# Case Study: A Nanobody on the Obg Domain of GTPase Obg

The target is the Obg domain of GTPase Obg from *Desulfatibacillum aliphaticivorans*.

Target sequence: MKFVDEATLIVQSGDGGRGCVSFRRERFIPRGGPDGGNGGKGGDVVLVATRAKHTLYHFRYKHRFQAQRGGYGSGANRHGKNGEDLLIEVPVGTIVRDAETSEIIADLSVEEERCIVCHGGRGGKGNKHFTSSTYRAPRFAQDGEEGEEKTLKLELKLL

Starting nanobody, numbered sequentially from its first residue: QVQLVETGGGLVQAGGSLRLSCVASGGSFSILIAGWFRQAPGKERDFVAGINWRDGGTYYQDSVKGRFTISRDNAKNTVYLQMNSLKPEDTAVYYCKAQVEILTGPDEYASVWGRGTLVTVSS

The two are predicted to dock like this:
Amino acid sequence: MKFVDEATLIVQSGDGGRGCVSFRRERFIPRGGPDGGNGGKGGDVVLVATRAKHTLYHFRYKHRFQAQRGGYGSGANRHGKNGEDLLIEVPVGTIVRDAETSEIIADLSVEEERCIVCHGGRGGKGNKHFTSSTYRAPRFAQDGEEGEEKTLKLELKLL
Amino acid sequence: QVQLVETGGGLVQAGGSLRLSCVASGGSFSILIAGWFRQAPGKERDFVAGINWRDGGTYYQDSVKGRFTISRDNAKNTVYLQMNSLKPEDTAVYYCKAQVEILTGPDEYASVWGRGTLVTVSS
């Protein structure tokens, strides 16, 4: 007979930041060239196996997790900061399943073993990125890519 | 089915260097995260180094920081471990591990281990 410890998590990676529409401000020139920077990448959600944890019980109190979104692009070609990855520690011996499909995403059997469960969204490009050989001044930028949201079923195999 | 094959192990004297390679092949897939682990005789398998495939972010066990460098070649689905300033305590079988996304179906992930390559560091 074995003891089984289970948890359900809702995890959400960070959205990418938007690109910026911006133009250089020059004295007595009403429109300078485009200088909008890119948005940053959203953070990933990563599960990390540890020997420091022995149960999944603490997930009863916190079962929703969200990684940091990427920063927005700014003028003067300033790029948004990448969002930090969110590391969620689980006990060594945790099986990670997609709750919707029941497919195994990972079997985390070794300390410091990692798996990415949600990818952060890509940052959007600023208007400077779209400048063409005709030197047009684009008045548009890309939005950031949305992150992912998943429901995970964790199962810890105990003796 | 995705397979990992490690090469580059062997015998080296203390203070020497080796470079390990791990090639992922078999089907249509994208690597998400890859890493190196090692197992010394009579011990559990331990983490050495890892790399996030999308952004190139790396992370290392403290005992190898500054001596080992993990890197990748996206076009070849290959992860490398450059090992410098080797010590006798680095003697182990080194295993590659990768998490992959299978491209022939939606949201199918797999974690795969290689067969290992022996590294022996003599005094």
């Amino acid at each position: 007979m074995k003891f089984v410890d289970e948890a359900t998590l809702i995890v959400q990676s960070g959205d990418g930041g938007r690109g910026c529409v911006s133009f250089r401000r020059e004295r007595f020139i009403p429109r300078g060239g485009p200088d909008g920077g890119n948005g940053g990448k959203g953070g990933d959600v990563v599960l990390v196996a540890t020997r420091a944890k022995h149960t999944l019980y603490h997930f009863r109190y916190k079962h929703r997790f969200q990684a940091q979104r990427g920063g927005y692009g700014s003028g003067a070609n300033r790029h948004g900061k990448n969002g930090e990855d969110l590391l969620i520690e689980v006990p060594v011996g945790t099986i990670v399943r997609d709750a919707e499909t029941s497919e195994i995403i990972a079997d985390l059997s070794v300390e410091e073993e990692r798996c990415i469960v949600c990818h952060g969204g890509r940052g959007g490009k600023g208007n400077k990125h779209f400048t063409s050989s005709t030197y047009r001044a684009p008045r548009f930028a890309q939005d950031g890519e949305e992150g992912e949201e998943k429901t995970l079923k964790l199962e810890l195999k105990l003796l | 089915q995705v397979q990992l094959v490690e090469t580059g192990g062997g015998l080296v004297q203390a203070g020497g260097s080796l470079r390990l390679s791990c090639v992922a092949s078999g089907g249509s897939f994208s690597i998400l995260i890859a890493g190196w682990f090692r197992q010394a005789p009579g011990k559990e398998r331990d983490f050495v180094a890892g790399i996030n495939w999308r952004d190139g972010g790396t992370y290392y066990q403290d005992s190898v920081k500054g001596r080992f460098t993990i890197s990748r070649d996206n076009a070849k689905n290959t992860v490398y471990l450059q090992m410098n300033s080797l010590k006798p305590e680095d003697t182990a079988v080194y295993y590659c591990k990768a998490q992959v996304e299978i491209l022939t179906g939606p949201d199918e992930y797999a974690s795969v281990w290689g067969r290992g390559t022996l590294v022996t560091v003599s005094s």

Every structure and every binding effect described here was computed, not measured.

## CDR1 and CDR3 near Ile116 and Glu113

The first candidate carries Leu32Tyr/Lys97Asn, one mutation in CDR1 and one in CDR3. It ranks far worse than the starting design, which remains the incumbent. In the incumbent, the binder's Leu32 makes only slight contact with the target's Ile116, while Lys97 lies against the target's Glu113 and forms a salt bridge with it. The model of the double mutant is too uncertain to show what replaces these contacts. Asn97 is neutral and cannot restore the salt bridge, which may explain part of the loss, but the larger Tyr32 arrived at the same time and the two effects cannot be separated.

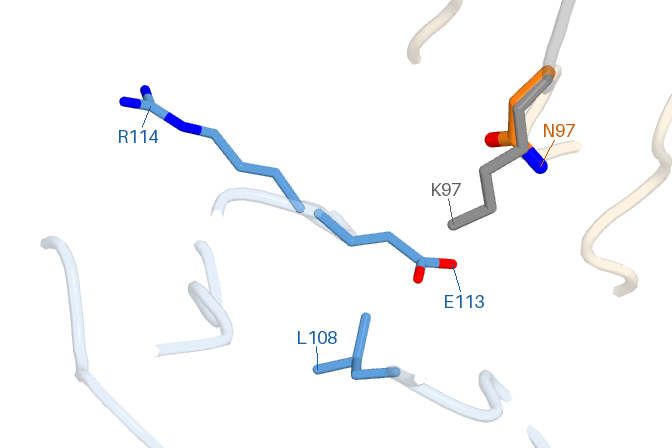
Lys97Asn laid onto the incumbent's pose, with the old side chain in gray, the new one in orange and the target's Leu108, Glu113 and Arg114 in blue. Each close-up shows one of several predicted models, with close polar atoms joined by dashes; only those that persist from model to model count as bonds in the text.

The next candidate combines Asp55Ser in CDR2 with Tyr109Asn in CDR3. It ranks better and becomes the incumbent. Asp55 sits close to two acidic target residues, Asp44 and Asp85; Ser55 makes no steady contact with the target. Tyr109 rests on the target's Ile105 and hydrogen-bonds to its Lys150. Asn109 gives up the lysine but stays against Ile105, and its backbone now hydrogen-bonds to the target's Glu103. Nearby, the binder's Glu108 gains contact with Glu103, while Arg54 loses a hydrogen bond to the target's His119. Relief of the charge repulsion around position 55 is a plausible contributor, though neither mutation was tested alone.

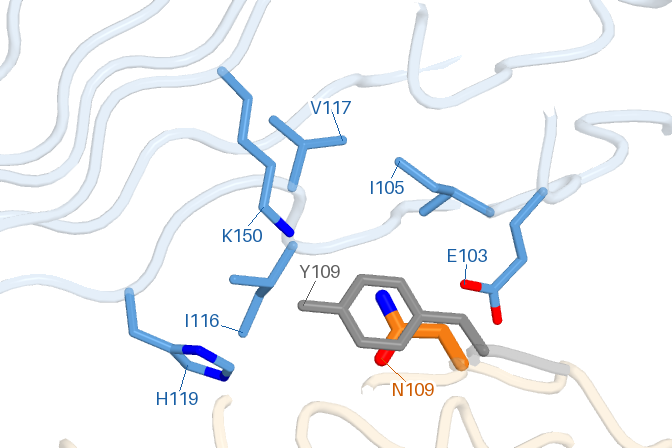
Tyr109Asn, with the target's Glu103, Ile105, Ile116, Val117, His119 and Lys150.

## CDR2 beside Arg114

Tyr59Gln changes a CDR2 residue. Predicted binding is greatly reduced, and the incumbent stands. Tyr59 lies against the target's Arg114, a strand residue. With Gln59 the model no longer settles on a reliable arrangement, so no replacement contact can be read. Gln is polar and has no aromatic ring, so it probably cannot offer the arginine the same broad face.

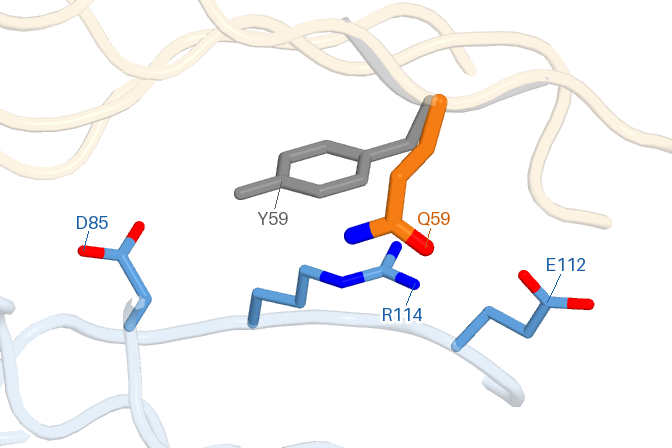
Tyr59Gln laid onto the incumbent's pose, with the target's Asp85, Glu112 and Arg114.

Tyr59Asn puts a shorter amide at the same position. This mutation, too, is expected to hurt badly, and it is not carried forward. The contact at stake is again the one between Tyr59 and the target's Arg114, and again the modelled complex is unreliable. Asn shares Gln's lack of a ring and is smaller still, which fits the idea that an aromatic surface matters here.

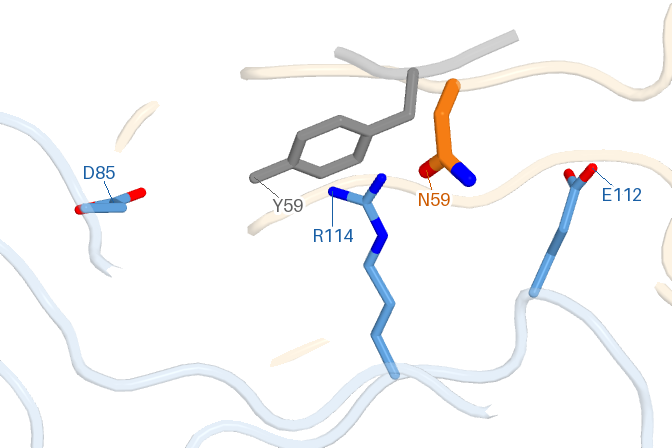
Tyr59Asn, with the target's Asp85, Glu112 and Arg114.

## CDR3 and CDR1 along Cys115 and Ile116

Gln99Phe/Ser111Asn changes two CDR3 residues. The candidate ranks far worse, so the incumbent is kept. Gln99 nestles against the target's Cys115 and Ile116, and its side chain hydrogen-bonds to the backbone of Ile116. Ser111 only grazes the target's Ile105 and Ala106. The double mutant has no trustworthy pose. Phe99 has no polar side-chain group with which to keep the hydrogen bond, a likely source of trouble, but Ser111Asn may also contribute.

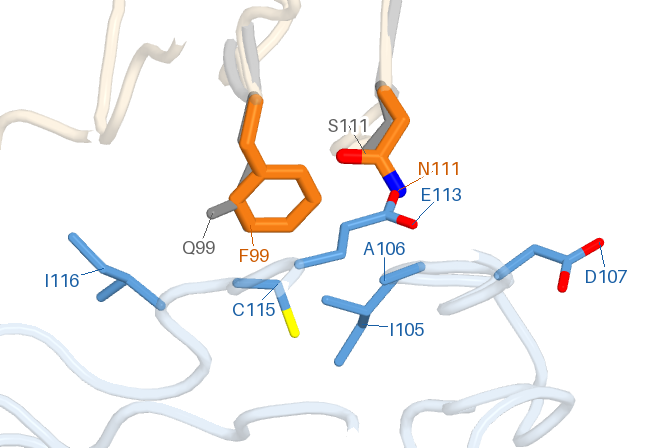
Gln99Phe/Ser111Asn laid onto the incumbent's pose, with the target's Ile105, Ala106, Asp107, Glu113, Cys115 and Ile116.

Ile33Leu exchanges one CDR1 hydrophobe for another. Predicted binding is essentially unchanged, and the incumbent keeps its place. Ile33 covers the target's Arg114 and Ile116, and Leu33 covers the same pair. The two side chains are equal in size and equally nonpolar, which probably accounts for the even result.

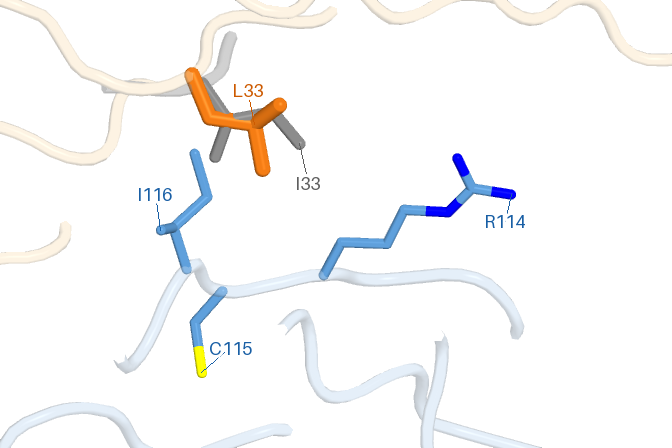
Ile33Leu, with the target's Arg114, Cys115 and Ile116.

Gln99Phe/Asn109Phe places two aromatic residues in CDR3. Predicted binding drops steeply, and the candidate is set aside. The incumbent's Gln99 holds its hydrogen bond to the Ile116 backbone, while Asn109 touches the target's Ile105 and uses its own backbone to hydrogen-bond to Glu103. Neither Phe can be placed with confidence. Loss of the Gln99 side-chain hydrogen bond remains a reasonable suspicion, but the added bulk at position 109 clouds the comparison.

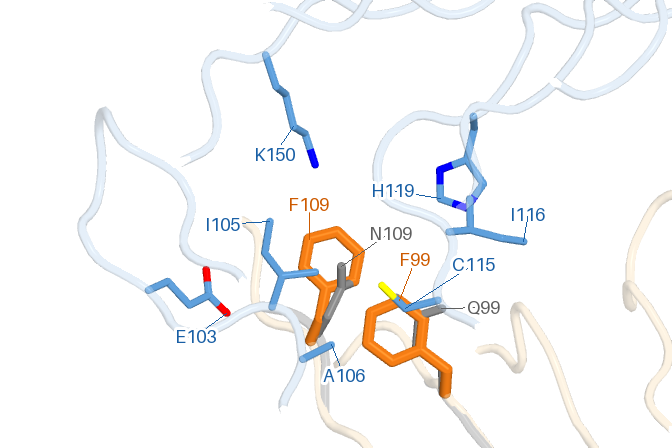
Gln99Phe/Asn109Phe laid onto the incumbent's pose, with the target's Glu103, Ile105, Ala106, Cys115, Ile116, His119 and Lys150.

## CDR2 around His119 and Arg122

Arg54Asp reverses a charge in CDR2. The candidate ranks about level with the incumbent, which is retained. Arg54 lies against the target's Lys41 and His119 and hydrogen-bonds to the backbone of Gly120, but it also sits near Arg122, a residue of like charge. Asp54 has only light contact with Lys41 and His119, and the binder's Asn109 loses its contact with Ile105. Relief from the neighboring positive charge may offset the lost contacts.

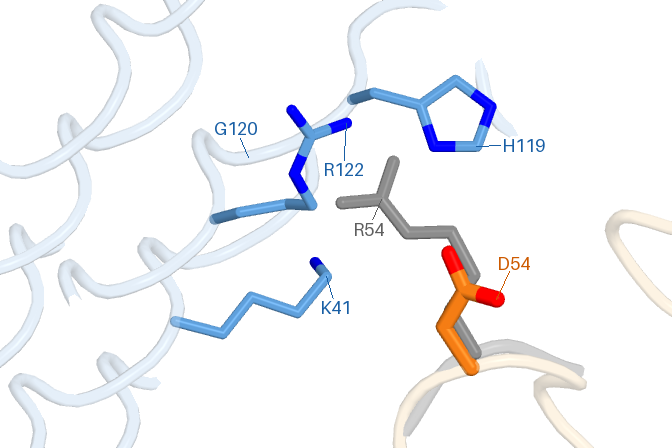
Arg54Asp, with the target's Lys41, His119, Gly120 and Arg122.

Arg54Ile/Gln99Phe joins a CDR2 mutation to one in CDR3. It is expected to hurt severely, and the incumbent is unchanged. Arg54 contributes the contacts just described, and Gln99 its packing on Cys115 and Ile116 together with the backbone hydrogen bond. The new model shows no dependable arrangement for either replacement. Both are nonpolar, so neither side chain can renew the hydrogen bond it displaces; which loss matters more is unresolved.

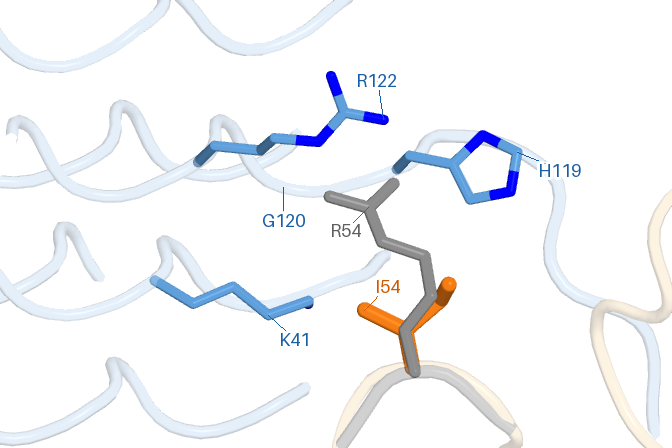
Arg54Ile laid onto the incumbent's pose, with the target's Lys41, His119, Gly120 and Arg122.

## CDR1 across Arg114, Ile116 and His119

Ile33Asp/Tyr59Pro alters CDR1 and CDR2 together. The candidate ranks far worse and is dropped. Ile33 and Tyr59 both lie against the target's Arg114, and Ile33 also covers Ile116. No confident model of the double mutant emerges. Asp33 would set a charge against nonpolar Ile116, and Pro59 lacks an aromatic ring; either could be harmful, and the pair does not say which dominates.

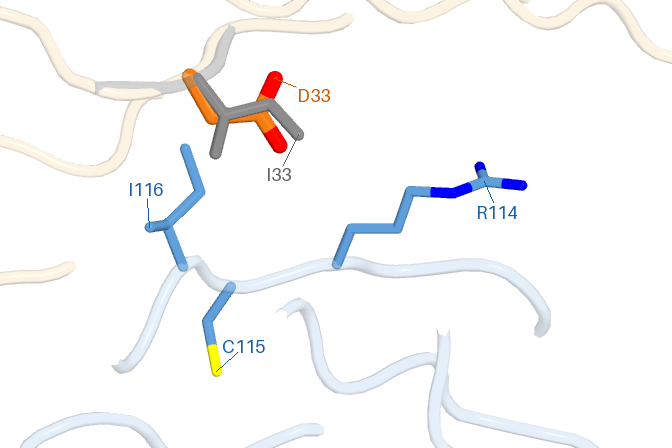
Ile33Asp laid onto the incumbent's pose, with the target's Arg114, Cys115 and Ile116.

Leu32Asp/Ile33Lys introduces opposite charges at adjacent CDR1 positions. Predicted binding is strongly reduced, leaving the incumbent in place. Leu32 rests on the target's His119, and Ile33 on Arg114 and Ile116. The altered complex cannot be modelled reliably. Lys33 would bring a positive charge toward Arg114, a likely source of repulsion, though the effect of Asp32 is not isolated.

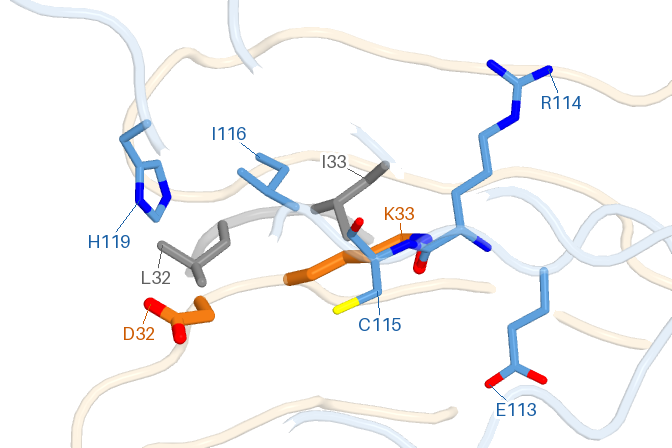
Leu32Asp/Ile33Lys, with the target's Glu113, Arg114, Cys115, Ile116 and His119.

Leu32Gly/Gln99Glu pairs a CDR1 mutation with one in CDR3. The candidate ranks far worse, and the incumbent holds. Leu32 supplies contact with the target's His119; Gln99 packs on Cys115 and Ile116 and hydrogen-bonds to the Ile116 backbone. Their replacements have no reliable placement. Gly32 has no side chain to cover the histidine, and Glu99 trades a neutral amide for a negative charge. Either change could matter, but their shares are unknown.

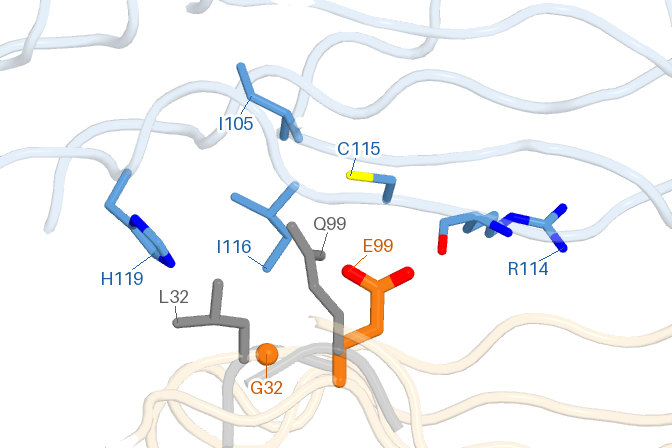
Leu32Gly/Gln99Glu, with the target's Ile105, Arg114, Cys115, Ile116 and His119.

Leu32Asn is a single CDR1 mutation. Predicted binding is improved, and this candidate becomes the incumbent. Leu32 offers the target's His119 only packing. Asn32 keeps that packing and adds a hydrogen bond to the same histidine. A compact polar side chain probably suits this loop residue because it can do both, and here no second mutation complicates the reading.

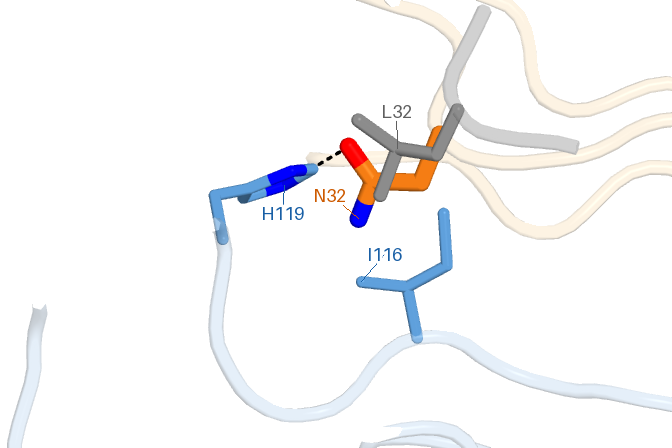
Leu32Asn, with the target's Ile116 and His119.

## CDR3 near Glu103 and Asp107

Asn109Tyr/Ser111Asp changes two CDR3 residues. Predicted binding falls sharply, and the incumbent is retained. Asn109 lies against the target's Ile105, and Ser111 lightly touches the target's Ala106 and Asp107. The modelled pose of the double mutant cannot be trusted. Asp111 would bring a negative charge near the target's own Asp107, so repulsion is a plausible cause, but the larger Tyr109 cannot be excluded.

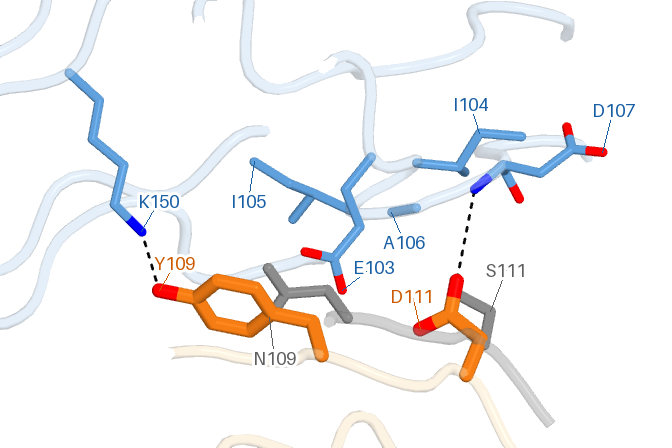
Asn109Tyr/Ser111Asp, with the target's Glu103, Ile104, Ile105, Ala106, Asp107 and Lys150.

Asp107Gly/Glu108Tyr replaces two neighboring acidic residues of the binder's CDR3. The candidate ranks better and becomes the incumbent. The binder's Asp107 had slight contact with the target's Glu103, and Glu108 packed against that same acidic residue. Gly107 makes no steady contact, and Tyr108 has only a light one. Contact is therefore lost, not gained; removing two negative charges from the vicinity of Glu103 may be what helps, with the credit shared between the mutations.

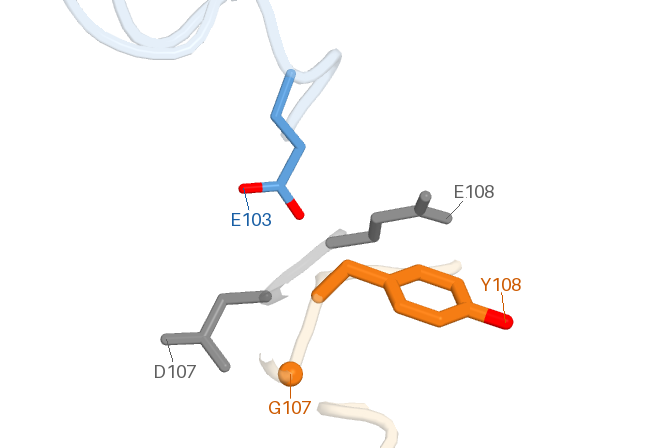
Asp107Gly/Glu108Tyr, with the target's Glu103.

## CDR1 at Arg114, Cys115 and Ile116

Ile33Val shortens a CDR1 side chain. Despite its modest chemistry, it ranks far worse, and the incumbent stays. Ile33 now covers the target's Arg114, Cys115 and Ile116; Val33 reaches only Ile116. Farther away, the binder's Asn109 loses its hydrogen bonds to Glu103, made through both backbone and side chain. The smaller nonpolar surface probably weakens the local fit, though the contacts do not show why the distant bonds disappear.

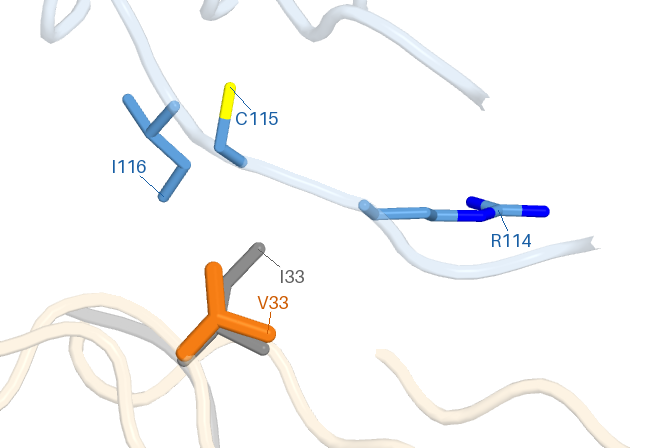
Ile33Val, with the target's Arg114, Cys115 and Ile116.

Ile33Val/Asn109Asp keeps that CDR1 mutation and adds one in CDR3. Predicted binding is again greatly reduced, and the incumbent is not displaced. At risk are Ile33's three contacts and Asn109's hydrogen bonds to Glu103 and packing on Ile105; no confident pose shows what survives. Asp109 would face Glu103 with like charge, but Ile33Val alone is already predicted to be very harmful, so the added effect of Asp109 is unclear.

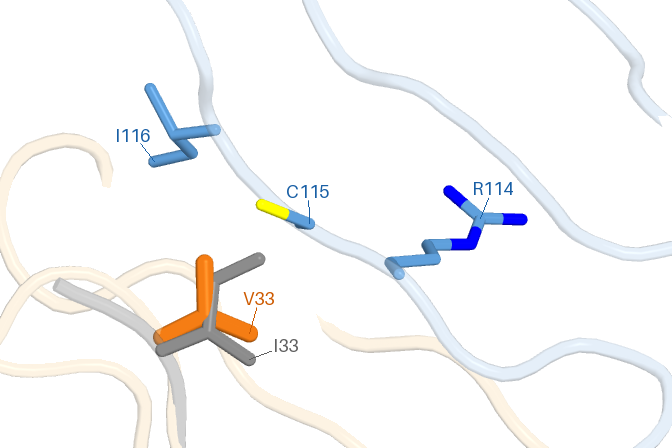
Ile33Val, with the target's Arg114, Cys115 and Ile116.

## The assembled interface

The best design overall is the candidate that introduced Asp107Gly/Glu108Tyr. It also carries Asp55Ser, Tyr109Asn and Leu32Asn, and it ranks far better than the starting nanobody.

Best design: QVQLVETGGGLVQAGGSLRLSCVASGGSFSINIAGWFRQAPGKERDFVAGINWRSGGTYYQDSVKGRFTISRDNAKNTVYLQMNSLKPEDTAVYYCKAQVEILTGPGYNASVWGRGTLVTVSS

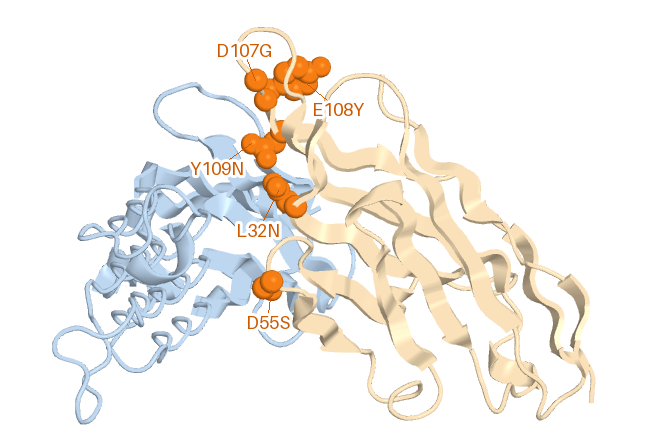
The whole complex, with the target in pale blue, the binder in pale orange and the side chains that differ from the start shown as orange spheres.

## What this target wants from a binder

The predictions favor a nonpolar side chain at position 33, large enough to cover the target's Arg114, Cys115 and Ile116. Ile and Leu rank alike, Val falls short, and the charged replacements fail in company with other mutations. At position 59 they favor Tyr against Arg114: Gln and Asn each fail alone, and Pro fails within a pair. Position 32 is best served by Asn, which both packs on and hydrogen-bonds to His119.

Gln99 appears valuable for its hydrogen bond to the Ile116 backbone, but Phe and Glu were tried only alongside other mutations. Lys97 deserves similar caution: its salt bridge with Glu113 makes chemical sense, yet its one replacement came with Leu32Tyr. Asn109 suits the space between Glu103 and Ile105, although no variant isolates its benefit. Position 54 looks more tolerant, since Arg and Asp rank about equally.

Above all, the predictions advise against placing negative charge near the target's acidic residues: Asp44 and Asp85 by CDR2, Glu103 and Asp107 by CDR3. That lesson rests on paired mutations and remains an inference. The framework contacts, including Glu44's salt bridge with the target's Arg51, persist in the best design but were never varied, so their importance is untested.